# Side-chain swaps in a minibinder against an archaeal glutaminase

The target was a glutaminase from Archaea.

Target sequence: MLEVGLVMLQGSRRAHEIAIQNASELTNTQVSIRELRSLDDLIGGGLDAIILPGGESTTMRIVGGEDGTGLLGPLYSIIRENGDMPVLATCAGAILLADPQDGGDPIISAEVDRNAWGRQIDSFIGPVAVENANSPIQCVFIRAPRFTDARKPSVIATFDGEPVGVRESNRIALTFHPELSGTTIFHEMLIEAALSVQRGAAA

Starting binder sequence: MTEKDYEYLKKIGERVYEEYKDKVDISFDDFLEFFVKLAQFYVNSNGELNTSEAILEDMLIEIAQSSLIH

Predicted complex (target, then binder):
Amino acid sequence: MLEVGLVMLQGSRRAHEIAIQNASELTNTQVSIRELRSLDDLIGGGLDAIILPGGESTTMRIVGGEDGTGLLGPLYSIIRENGDMPVLATCAGAILLADPQDGGDPIISAEVDRNAWGRQIDSFIGPVAVENANSPIQCVFIRAPRFTDARKPSVIATFDGEPVGVRESNRIALTFHPELSGTTIFHEMLIEAALSVQRGAAA
Amino acid sequence: MTEKDYEYLKKIGERVYEEYKDKVDISFDDFLEFFVKLAQFYVNSNGELNTSEAILEDMLIEIAQSSLIH
């Protein structure tokens, strides 16, 4: 049984819920989803993994900040204090991991530019080459950020040879939305990372 | 996709866009055009839209939220 925290700072995240439930079936792993809307949802601990979805990064910082729900500060502390904590961050979620703007270190060692694709190409659908996938996967980019430095983490996904997904430790950051095209590979990676942590702890 | 599916997508799109129209920098026409492109991932081999309204709303909300004006 894994407890997966799904951050919901900007409303429902049904596509991620469906993706993690499908990945649960594919990995034969029971998953319980905890909705993370405010600081109160972190009380009691027990998270085995975290999904940090997209949205709009400025709005997410405001809504989840100390003057809002208070979620982000303690969430970042949980991730930083648990170096093995699996995290899947998509789109604006990748911006938050690369640049938390809380005076602490980046959670993932990458630089991300929120407007790097240019104004004429704000959103698109394109083939992404994914590590361990047999063929490219059509993935949704919605005003996606772009990695301006991805040399430290492992590159696990590319579009036209450019990094669009990285992994550092158990932290996965994608500039696109796999959940919106029905792709479960990254949610499967998240589950497998969480299982690996549990097995290591039991040893 | 069918004409009936397109009218269904447009109806959902209009409903979601109405809540964001004064807050976003994207036109309704561009908003709907991209939403219809995304929905193609859920058109089955018979040409019929096969997904939940919850997934469709997530697509629309994500497009709208990424377009918020600050």

All structures and binding effects described here were computed, and only experiments could confirm them.

## Helix 3 and the binder's tail

The first design changed isoleucine 63 to alanine and serine 67 to tyrosine, and this form was predicted to grip the target more tightly. Ala63 gave up most of the packing against target Ile142. However, where Ser67 had only grazed target Arg143, Tyr67 lay against both residues and hydrogen-bonded to target Ser123, plausibly outweighing the loss. Both swaps were kept.

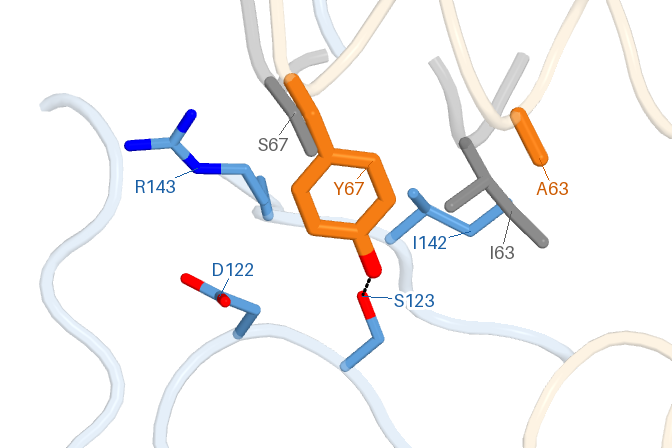
Serine 67 to tyrosine and isoleucine 63 to alanine near target Ser123, Ile142 and Arg143, with old side chains gray, new ones orange and target residues blue. Dashes in these pictures mark polar contacts in a single prediction; the discussion ignores those that don't recur across predictions.

Relative to the best design so far, glutamine 65 to arginine with histidine 70 to tyrosine seemed to strongly disfavor the modelled complex. Gln65 had hydrogen-bonded to target Arg13, whereas Arg65 put a second positive charge there. Tyr70 lost histidine's hydrogen bonds to target Glu56 and Thr59. Either change could have hurt, and neither was kept.

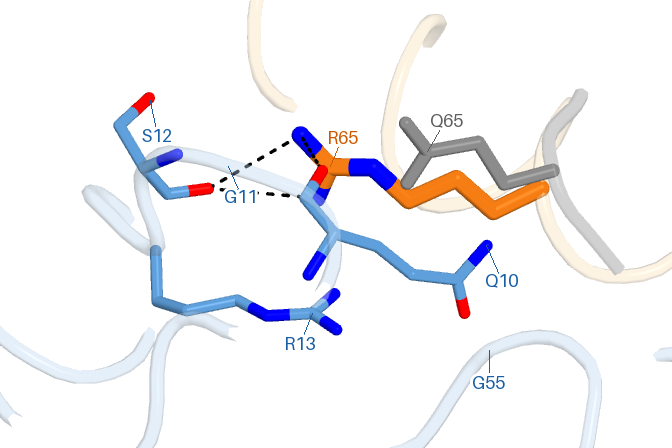
Glutamine 65 to arginine, beside target Gln10, Ser12 and Arg13.

## Around target His177, Leu180 and Ile142

The variant with tyrosine 42 to histidine and glutamate 62 to leucine behaved computationally as an improved binder. Glu62 had formed a salt bridge with target Arg13 and a hydrogen bond with His177, but sat near the negative Glu179. Leu62 nestled against target Arg13, His177 and Leu180, probably benefiting from nonpolar contact without that repulsion. Binder position 42 made little contact before or after. Both swaps were carried forward.

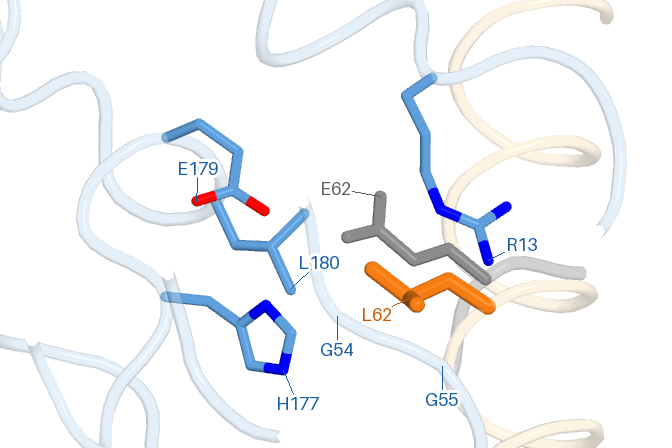
Glutamate 62 to leucine, among target Arg13, His177, Glu179 and Leu180.

For leucine 38 to alanine with leucine 62 to glutamate, the takeaway was that predicted binding deteriorated. Glu62 recovered its polar bonds but again sat near target Glu179, while the short Ala38 lost leucine's contact with target Val140. Both leucines stayed.

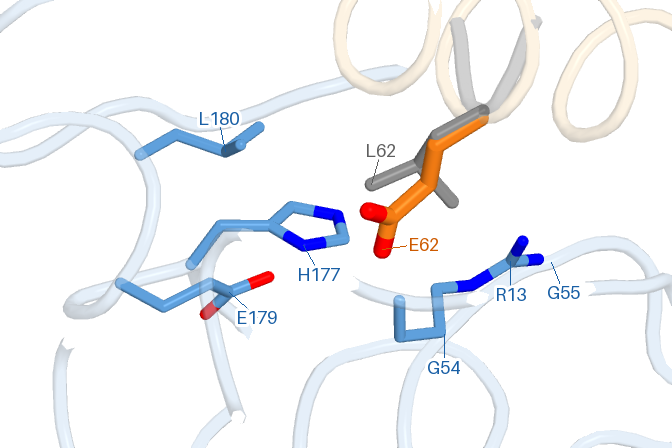
Leucine 62 to glutamate, among target Arg13, His177, Glu179 and Leu180.

Changing alanine 63 to isoleucine gave a form expected to hold the target more tightly. Both side chains only brushed target Ile142, so their direct contacts did not explain the gain. The bulkier residue may have adjusted how the helices sat, since binder Leu38 now reached target Ile125 and binder Ile55 reached target Arg14. This became the best design so far.

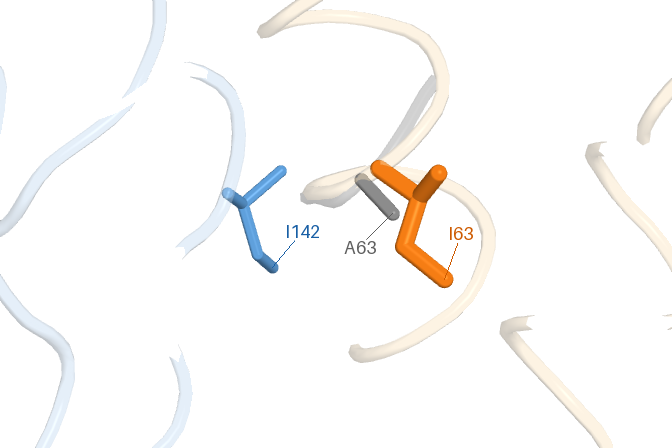
Alanine 63 to isoleucine, next to target Ile142.

## The target's strands and the loop at Arg13

Phenylalanine 34 to leucine with histidine 70 to leucine appeared to leave predicted complex formation about unchanged. Phe34 had covered target Ser123, Phe124, Val140 and Ile142. Leu34 reached only Ser123, but binder Leu38 took over Phe124 and Ile142, perhaps compensating. Leu70 lost histidine's hydrogen bonds yet stayed against target Glu56 and Thr58. The pair was not adopted.

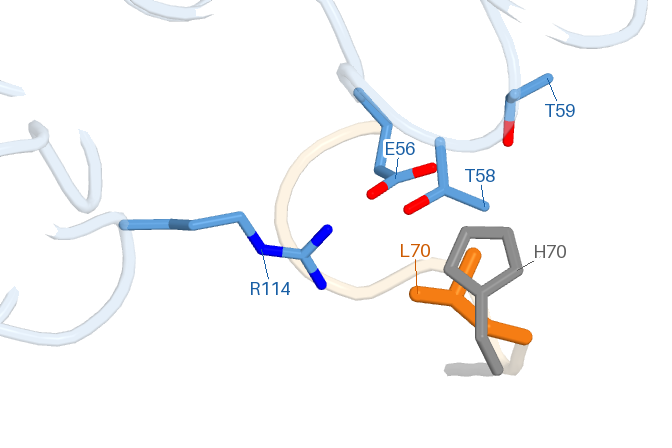
Histidine 70 to leucine, near target Glu56, Thr58 and Thr59.

The design with only phenylalanine 34 to threonine was modelled as roughly equivalent to the best design so far. Thr34 hardly reached the target, but binder Leu38 again filled in, and binder Lys37 hydrogen-bonded to the backbone of target Ser123. The aromatic ring thus looked dispensable, though this design was not retained.

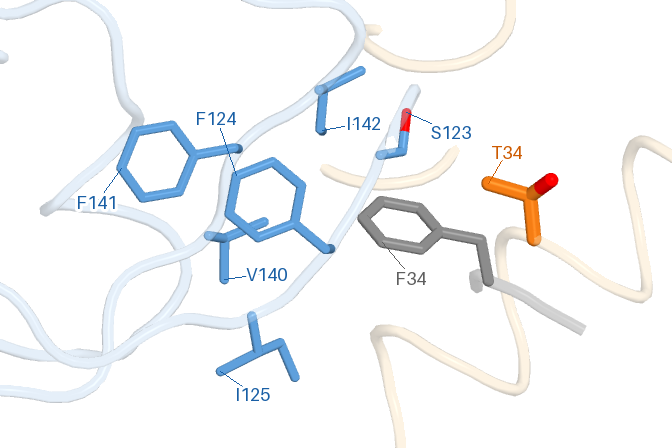
Phenylalanine 34 to threonine, facing target Ser123, Phe124, Val140 and Ile142.

With leucine 38 to methionine and aspartate 58 to alanine, computed binding declined. Met38 kept contact with target Val140 and traded Ile125 for Leu180. Ala58 lost aspartate's hydrogen bond to target Ser12, along with its salt bridge and backbone hydrogen bond to Arg14. Losing that polar network was a plausible cause, although the swaps were not tested separately. Both were dropped.

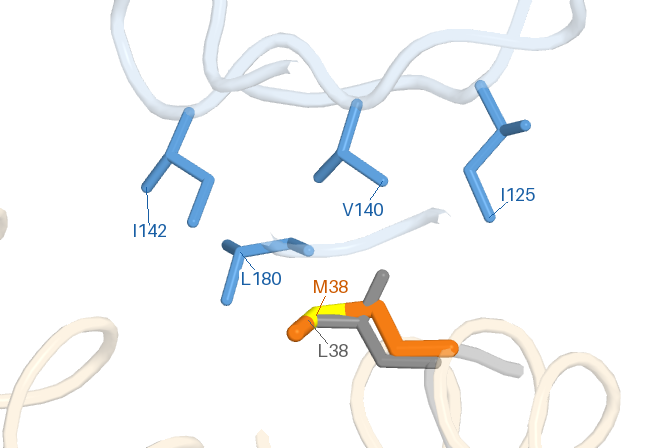
Leucine 38 to methionine, among target Ile125, Val140 and Leu180.

The form carrying phenylalanine 41 to tyrosine and leucine 62 to lysine was predicted to grip far less tightly. Tyr41 still met target Ile125 and Gln138 but no longer Ser181. Lys62 gained a salt bridge to target Glu179 while approaching the positive Arg13. With opposite target charges flanking binder position 62, either charge there probably met some repulsion. Neither swap was kept.

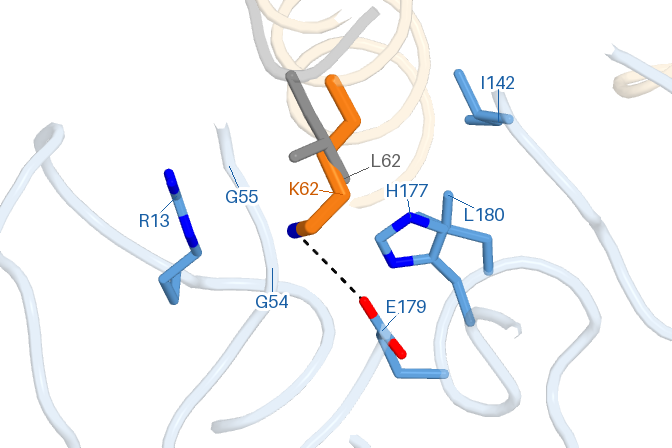
Leucine 62 to lysine, with target Arg13, His177, Glu179 and Leu180.

## The edges of the interface

Compared with the best design so far, lysine 37 to isoleucine seemed to disfavor the computed complex. Ile37 rested on target Ile125, which lysine had only skimmed, but binder Gln65 lost its hydrogen bonds to target Gln10 and Arg13. A local gain may therefore have cost a better fit elsewhere. Lysine stayed.

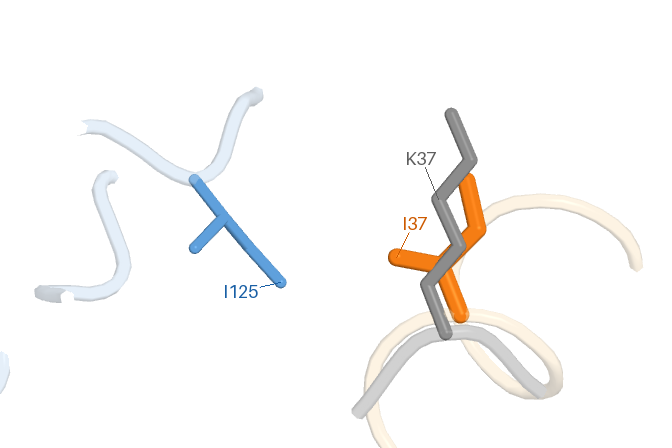
Lysine 37 to isoleucine, beside target Ile125.

The variant combining glutamine 65 to glutamate and tyrosine 67 to serine behaved as a compromised binder in the predictions. Glu65 formed a salt bridge with target Arg13 but lost the hydrogen bond to the backbone of Gln10. Ser67 gave up tyrosine's packing against target Asp122 and Arg143 and its hydrogen bond to Ser123. Charge pairing apparently could not repay these losses, and the design was set aside.

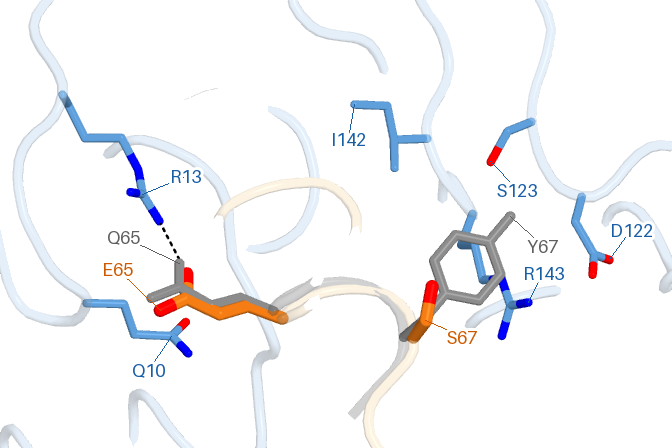
Glutamine 65 to glutamate and tyrosine 67 to serine, near target Gln10, Arg13, Ser123 and Arg143.

The takeaway for lysine 37 to valine with histidine 70 to tyrosine was weaker predicted binding. Val37, like lysine, scarcely met target Ile125, and valine generally suits helices less well. Tyr70 lay against target Glu56 and Thr58 without histidine's hydrogen bonds. Their loss had been tolerated in the Leu70 design, so it was unlikely to be the whole explanation. Both swaps were discarded.

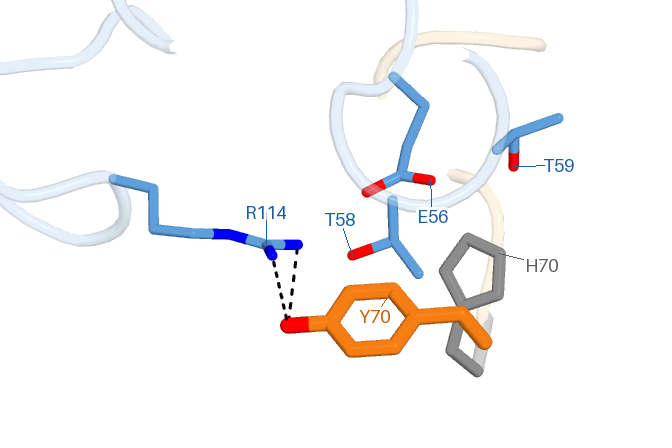
Histidine 70 to tyrosine, near target Glu56, Thr58 and Thr59.

## The contact face of helix 2

Changing lysine 37 to glycine and leucine 38 to proline produced a form expected to hold the target far more loosely. The contacts explained little: Gly37 remained marginal, and Pro38 touched target Ile125 and Val140 as leucine had. Flexible glycine beside proline, which lacks a backbone hydrogen-bond donor, probably destabilized the helix. Neither was carried forward.

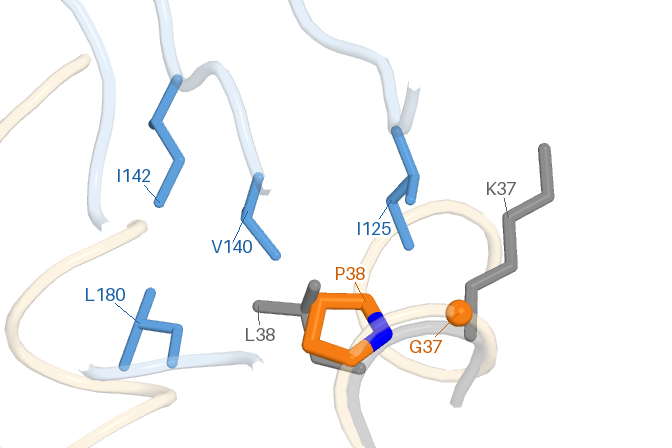
Lysine 37 to glycine and leucine 38 to proline, facing target Ile125 and Val140.

Relative to the best design so far, phenylalanine 34 to threonine with phenylalanine 41 to valine was predicted to favor complex formation. Val41 kept the ring's contacts with target Ile125, Gln138 and Ser181 and added Val140. As Thr34 withdrew, binder Leu38 settled on target Ser123 and Phe124, and binder Lys37 bonded to the Ser123 backbone. Because Thr34 alone had been neutral, the gain pointed to Val41, possibly helped by its partner. Both were kept.

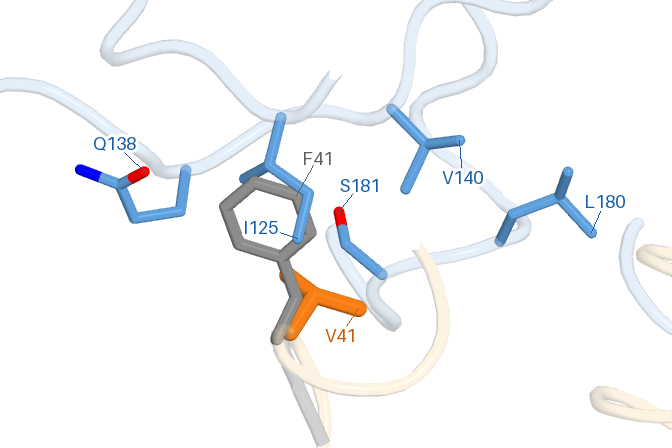
Phenylalanine 41 to valine near target Ile125, Gln138, Val140 and Ser181, with the old binder laid onto the new pose.

With leucine 38 to arginine and leucine 68 to glutamine, modelled binding deteriorated. Arg38 hydrogen-bonded to the backbone of target Phe141 but lost leucine's contact with Phe124, and binder Lys37 lost its bond to target Ser123. Gln68 added a hydrogen bond to target Gln10, which leucine had hardly reached. Placing a charge against the nonpolar target Val140 and Ile142 may have outweighed the new bonds. The swaps were not kept.

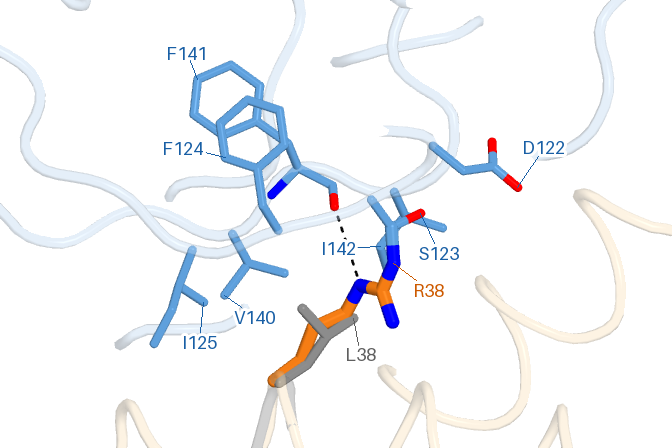
Leucine 38 to arginine, among target Ser123, Phe124, Val140, Phe141 and Ile142.

## The whole interface

The best design overall differed from the start by Thr34, Val41, His42, Leu62 and Tyr67. It was predicted to bind far better, with a confidently modelled interface.

Final binder sequence: MTEKDYEYLKKIGERVYEEYKDKVDISFDDFLETFVKLAQVHVNSNGELNTSEAILEDMLILIAQSYLIH

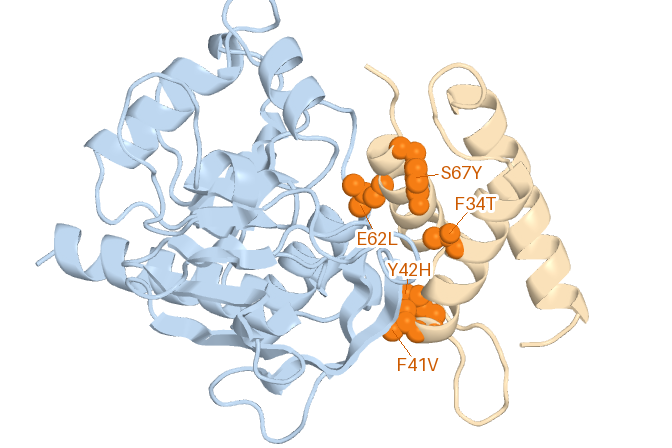
The final complex, with the target pale blue, the binder pale orange and side chains that differ from the start as orange spheres.

The predictions favored an aliphatic center on the binder: Leu38 and Val41 against the target's strands, Leu62 against target His177 and Leu180, and Ile63 near target Ile142. Around it, the favored designs had an acidic Asp58 at target Arg14, a neutral Gln65 bonding to target Gln10 and Arg13, and an aromatic Tyr67 on target Arg143. In the final model, binder Lys37 and His42 also hydrogen-bonded to the target backbone, while position 34 needed no large ring.

Although much of the evidence came from paired swaps, the predictions argued against charge at binder positions 38 and 62, arginine at 65, tyrosine at 70, branched nonpolar residues at 37, trimming Asp58 or Tyr67, and helix breakers in helix 2. An added salt bridge or hydrogen bond was no guarantee of better predicted binding.